Mutating a minibinder against an E2F/DP winged-helix domain

The target was an E2F/DP family winged-helix DNA-binding domain-containing protein from Euteleostomi.

Target sequence: HKIRSGVSGKLLPSETSLRSRCDTSLGLLTQKFADMLRHSPDGVLDLNVVCQKLGAPKRRVYDITNVLEGIKLIRKKSKSHIQWL

Starting binder: QRLLFLYVNMSPKRVIRYARAVAKAFGFEVETMSEAEKARLKKLFPEYLGDGDIEALIIKRPNGKTVKFVVAPAGGKKADDDDPSAIAKILAIQ

Structure prediction before any mutation:
Amino acid sequence: HKIRSGVSGKLLPSETSLRSRCDTSLGLLTQKFADMLRHSPDGVLDLNVVCQKLGAPKRRVYDITNVLEGIKLIRKKSKSHIQWL
Amino acid sequence: QRLLFLYVNMSPKRVIRYARAVAKAFGFEVETMSEAEKARLKKLFPEYLGDGDIEALIIKRPNGKTVKFVVAPAGGKKADDDDPSAIAKILAIQ
């Protein structure tokens, strides 16, 4: 099963009802976040809107933005807003 | 090349998983460091990394700019005194 993508995909011949683990949810959230950022007209996102649109907990969104800030892809304009660099 | 130390209030492995997912979402090349290379970094930068577990990742942006970052535990500072932030400190080394 590919359910535990964090593990080496050691079992799954099919991507059936994979257990919705944090890993699967993380990959999907990150892709959707990247799409929102790429299509943002001003390069600015309101993290409250991101949480709402993605249906994601704040913690997951902050984990993503913290990484993006660490790799110098965004900056935090304020507590709730980020800007694409 | 730039070396960044990220000191985090969560598992360094979890931060690396987020970094890898982020890199994939943006089409960046990602390289994972071996355990031997991580041990080498701990010997080279003991004042920055200490004895705790670390994770390291290399991300190459499409513009050719490479960022190496090392994730280590923050140690005690509460990152969410007024905001739920996972990263307590970022330190850049040329």

All structures and binding effects here were inferred by computation, not observed in experiments.

Step 1. With Tyr18Glu/Ala19Met/Ile87His, the binder was predicted to bind less strongly than its parent, the starting design. Binder Tyr18 had packed against target Leu26 and Asp63 and hydrogen-bonded to the latter, while binder Ile87 had rested on target Asn66. Replacing the ring with a carboxylate near an aspartate may have been costly, but the variant had no reliable pose in which to check.

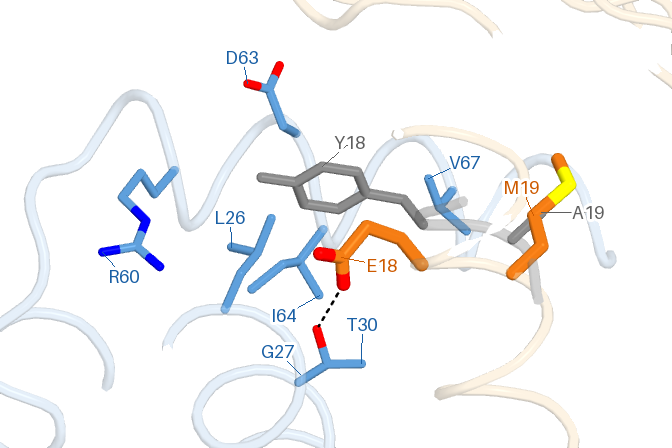
Tyr18Glu and Ala19Met near target Leu26, Asp63 and Val67, with old side chains gray, new ones orange and target residues blue. Dashes in these pictures mark polar contacts in a single prediction; a bond that most other predictions lack is treated as absent in the text.

Step 2. Predicted affinity for the Asp83Glu variant stayed about the same. This binder loop position had no stable contact, and the longer acid only grazed target Arg60. Binder Arg2 and Ile90 gained packing on target Lys72 and Asn66, respectively, without evident benefit. The parent was kept.

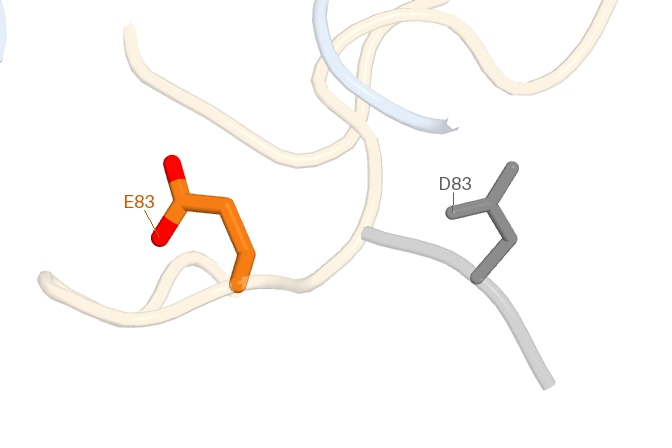
Asp83Glu, with the old binder laid onto the new pose and no target residue close enough to draw.

Step 3. Leu4Glu/Val15Asn/Ile59Thr had little computed consequence for complex formation. The original side chains had only brushed the target, at Gly70, Lys72, Val67 and Ile71. Binder Glu4 stayed marginally in touch with target Lys72, and the other two lost contact. Polar replacements were probably tolerated because these positions contributed little in this pose. The parent was unchanged.

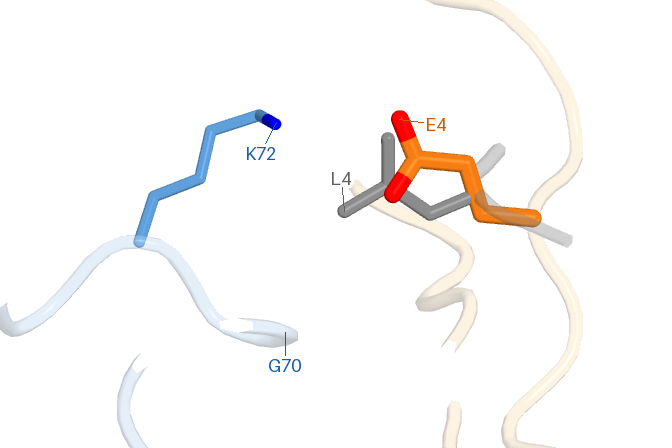
Leu4Glu beside target Gly70 and Lys72.

Step 4. There was reason to expect weaker binding from Val15Ile/Ala19Arg/Pro84Ala. Binder positions 15 and 19, on the first helix, had lain at the edge of target Val67, and binder Pro84 had packed on target Tyr62. A long, charged arginine might suit that nonpolar spot poorly, but no dependable pose emerged and the effects could not be separated.

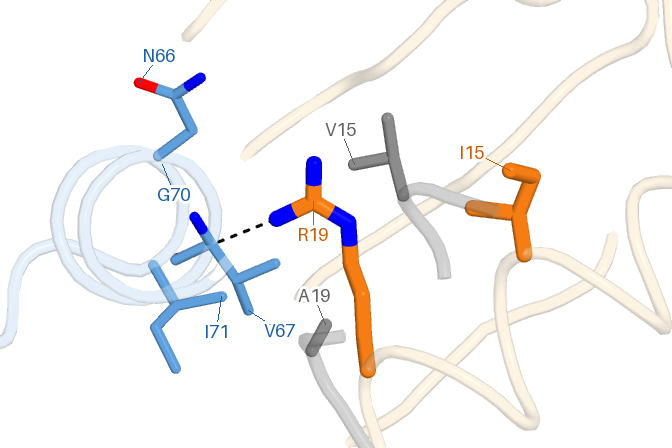
Ala19Arg and Val15Ile near target Asn66, Val67, Gly70 and Ile71.

Step 5. When introduced together, Arg2Pro/Ala19Leu/Arg61Lys improved predicted binding. Proline removed a positive charge near target Lys72, binder Leu19 packed on target Val67, and binder Lys61 hydrogen-bonded to the backbone of target Ile71, which the arginine had only skimmed. Any of these could have helped. The pose shifted, sacrificing contacts that included the salt bridge from binder Arg17 to target Asp23. This variant became the parent.

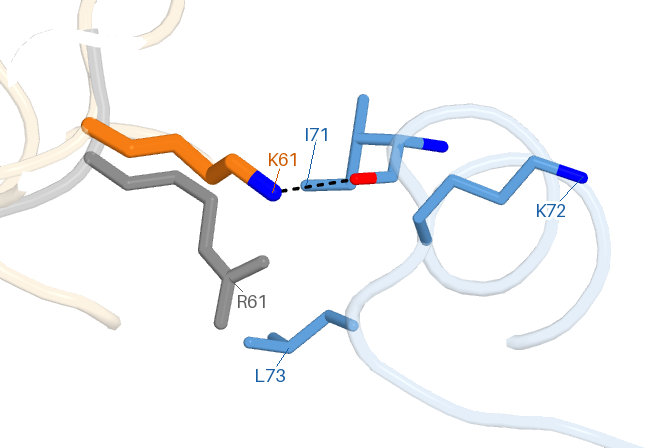
Arg61Lys beside target Ile71, Lys72 and Leu73.

Step 6. Edited by Phe26Tyr, the binder was expected to bind less strongly. Binder Phe26 had sat against target Ala34, Leu68 and Leu73, and tyrosine lost the Leu68 contact. The binder shifted, and its Val22 and Ala25 stopped packing on target Thr30 and Gln31, respectively. The added hydroxyl was probably a poor fit for this hydrophobic patch.

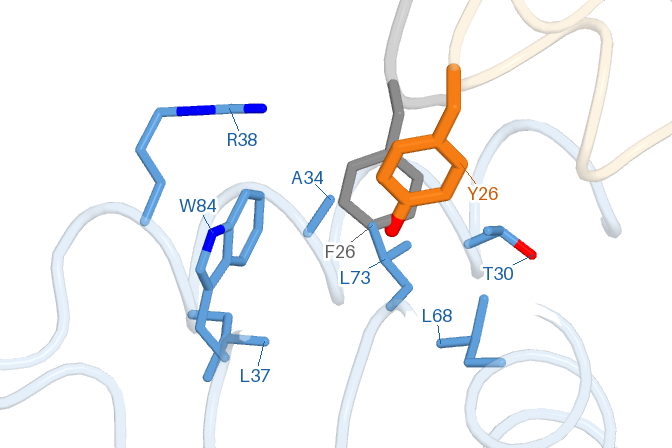
Phe26Tyr among target Ala34, Leu37, Leu68, Leu73 and Trp84.

Step 7. Predicted affinity for Ala21Leu/Asp83Glu went down. In the current parent, binder Asp83 packed on target Arg59, made a backbone hydrogen bond to it and formed a salt bridge with target Arg60. Glutamate kept none of this, while binder Leu21 pressed on target Gly27 and the pose moved. Asp83Glu, neutral in step 2, may have mattered now that the loop was engaged, though the leucine could also have been responsible.

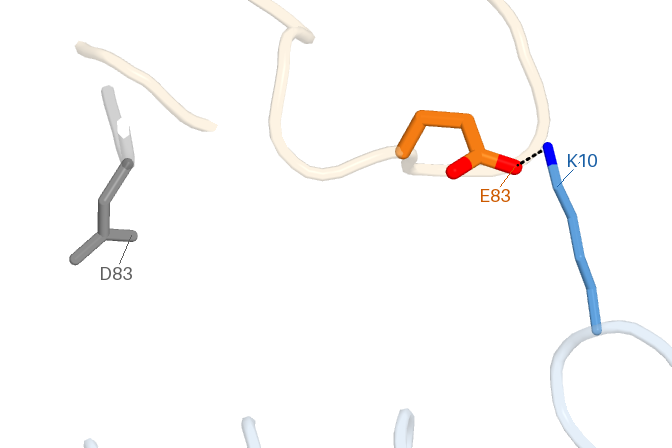
Asp83Glu near target Lys10, with the old binder laid onto the new pose.

Step 8. The modelled consequence of Asp83Leu/Ser85Leu/Ile90Phe was a large loss of binding. Leucine could not reproduce the salt bridge from binder Asp83 to target Arg60. Binder Ser85 had bordered target Arg59, Arg60 and Asp63, and binder Ile90 had packed on target Asn66. Added hydrophobic bulk plausibly suited this polar surface badly, although the variant gave no trustworthy pose.

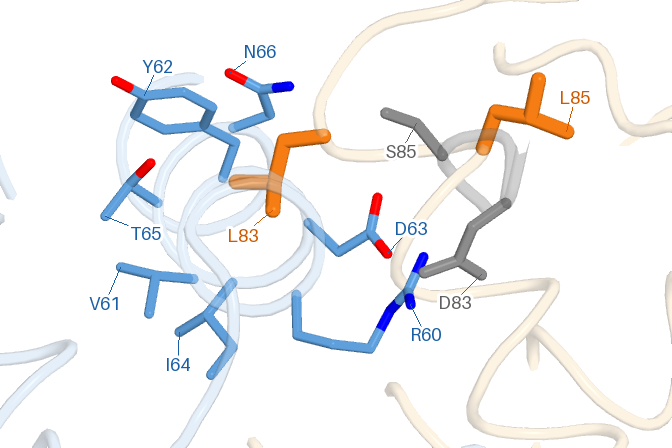
Asp83Leu and Ser85Leu near target Arg60, Tyr62 and Asp63, with the variant laid onto the earlier design's pose.

Step 9. Ala25Gln/Ile87Val was expected to make binding weaker. Binder Ala25 had fitted against target Thr30 and Gln31, its backbone hydrogen-bonded to target Arg38. Glutamine packed on target Gln31 and Ala34 but lost that bond, and binder Val87 gave up the isoleucine's faint contacts. The accompanying shift in pose suggested that position 25 had little spare room, though it was not tested alone.

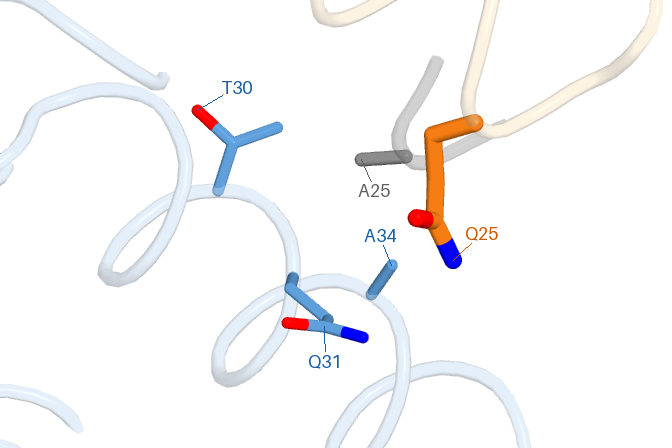
Ala25Gln beside target Thr30, Gln31 and Ala34.

Step 10. On its own, Phe69Met improved predicted binding. The methionine, on a binder strand, touched target Ile71 only lightly, where the ring had packed against it. However, binder Ile59 now packed on that residue, and binder Phe26 gained target Phe33 and Ile64 while losing Leu73. The flexible side chain may have let its neighbours settle better. The mutation was carried forward.

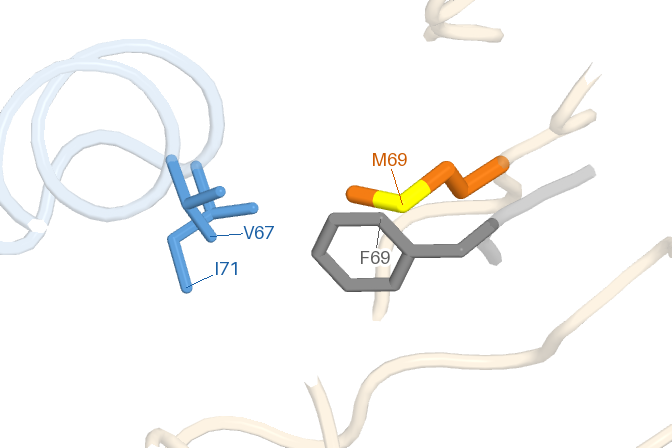
Phe69Met near target Val67 and Ile71.

Step 11. With Val15Ile/Leu19Ala, the binder was predicted to bind far more strongly. Both new side chains merely brushed target Val67, on which the leucine had packed. The larger change was a new pose, with binder Leu4, Leu6 and Val8 of the first strand packing on target Lys72, Glu69 and Asn66, respectively. Shrinking position 19 may have allowed this, though Ile15 could have contributed. This variant became the parent.

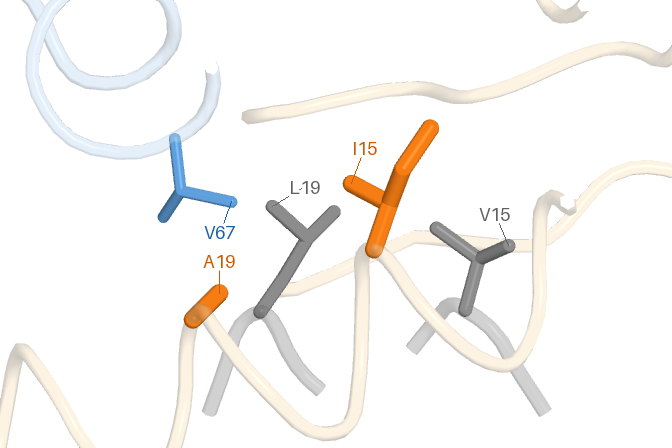
Leu19Ala and Val15Ile beside target Val67.

Step 12. Predicted affinity for Pro84Asp/Ser85His fell sharply. Binder Asp84 packed on target Arg59, which the proline had only grazed, and binder His85 came into light contact with target Asp63. Meanwhile, binder Arg14 lost its salt bridge to that aspartate. The altered loop may have disturbed this pairing, but the new contacts alone did not explain so large a drop.

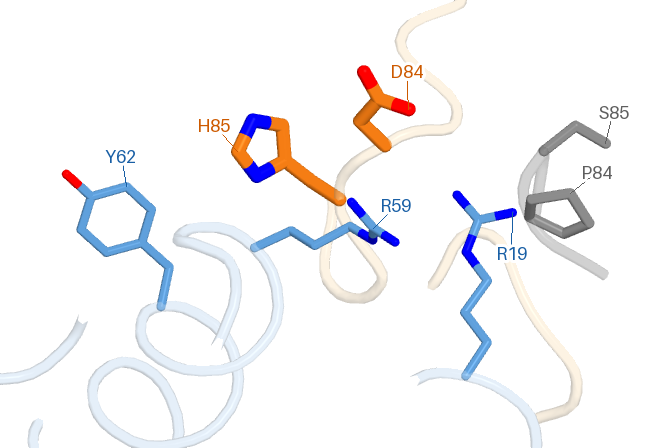
Pro84Asp and Ser85His near target Arg19, Arg59 and Tyr62, with the old binder laid onto the new pose.

Step 13. For Pro2Arg/Ala86Ser, the computed effect on complex formation was a large loss. Binder Pro2 had made a backbone hydrogen bond to target Lys72. Arginine packed there instead, bringing like charges together, while binder Ser86 just reached target Asp63. The pose shifted, and the first strand lost the packing gained in step 11.

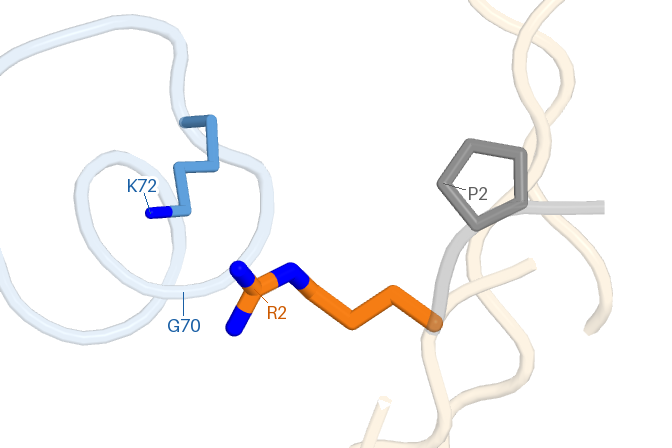
Pro2Arg beside target Gly70 and Lys72.

Step 14. There was reason to expect much weaker binding from Pro2Arg/Asp82Glu. Neither acid at binder position 82 had a stable target contact. Binder Arg2 again lay against target Lys72, the pose shifted, and the same strand packing disappeared. The repetition pointed to the arginine, probably through charge repulsion or loss of proline's backbone restraint.

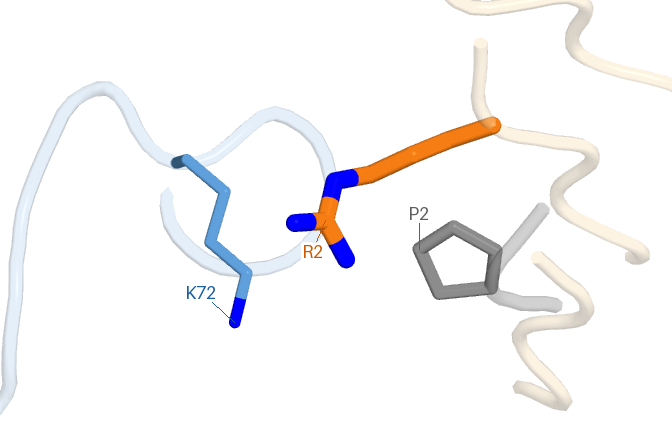
Pro2Arg beside target Lys72, with the old binder laid onto the new pose.

Step 15. When introduced, Leu3Arg/Val22His severely impaired predicted binding. Binder position 3 stayed at the fringe of target Lys72. Binder Val22 had packed on target Val67 and Leu68, whereas histidine left Val67 and hydrogen-bonded to target Thr30. Binder Leu4 and Val8 lost their packing too. A larger polar ring on this nonpolar patch, or another positive charge near the lysine, could have been responsible.

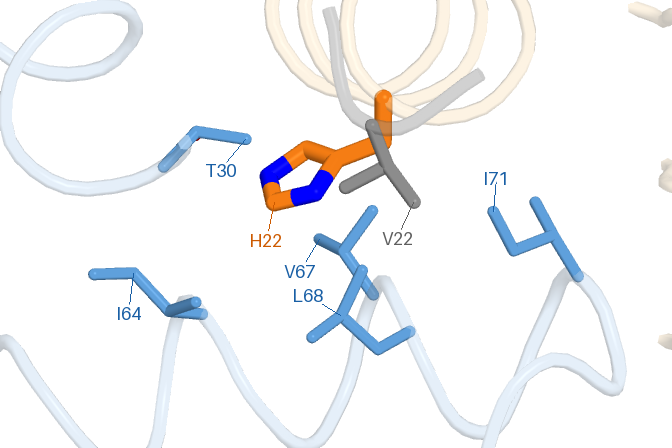
Val22His among target Thr30, Ile64, Val67, Leu68 and Ile71.

Step 16. Edited by Leu6Met/Ser85His, the binder was expected to bind far less strongly. Binder Leu6 had packed on target Glu69, but methionine only grazed target Asn66. Binder Leu4 and Val8 lost their packing, and binder Asn9 lost its backbone hydrogen bond to target Arg59. The strand may have needed leucine's branched shape. Binder His85 made no stable contact but had also featured in step 12, so the cause remained uncertain.

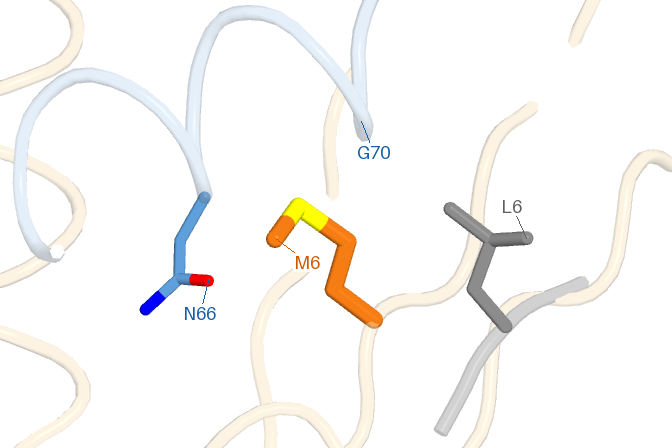
Leu6Met near target Asn66 and Gly70, with the old binder laid onto the new pose.

The best design came from step 11 and differed from the start by Arg2Pro/Val15Ile/Arg61Lys/Phe69Met. It was predicted to bind far better than the starting design, with a confidently modelled interface.

Final binder: QPLLFLYVNMSPKRIIRYARAVAKAFGFEVETMSEAEKARLKKLFPEYLGDGDIEALIIKKPNGKTVKMVVAPAGGKKADDDDPSAIAKILAIQ

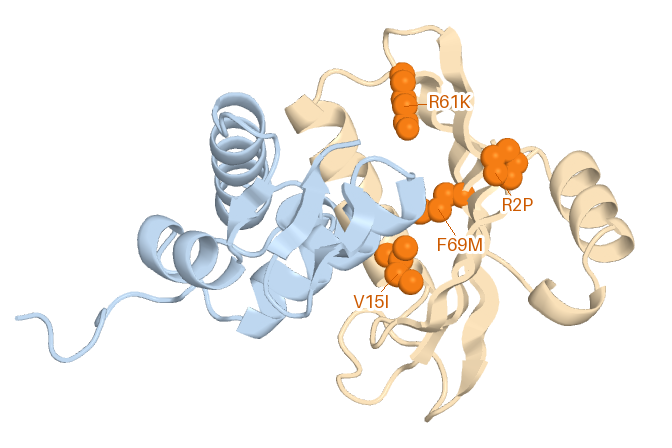
The final complex, with the target pale blue, the binder pale orange and side chains that differ from the start as orange spheres.

The predictions favored a binder helix covering the target's hydrophobic face. Binder Phe26 lay against target Ala34, Leu37, Leu68, Leu73 and Trp84, binder Val22 against target Val67 and Leu68, and binder Tyr18 against target Leu26, Asp63 and Ile64. Small alanines at binder positions 19, 21 and 25 accompanied the best fit. Around target Ile71, the favored arrangement had nonpolar packing from binder Phe28, Ile59 and Val67, methionine rather than phenylalanine at binder position 69, and binder Lys61 hydrogen-bonded to the target backbone.

The predictions also favored branched nonpolar residues at binder positions 4, 6 and 8, lying along target Lys72, Glu69 and Asn66, with proline at binder position 2 and binder Arg14 paired with target Asp63. They argued against a hydroxyl on binder Phe26 and, in the final pose, against arginine at binder position 2 beside target Lys72. Less certainly, because the mutations came in groups, they disfavored larger side chains at binder positions 21, 22 and 25 and bulky replacements in the binder's 83–85 loop.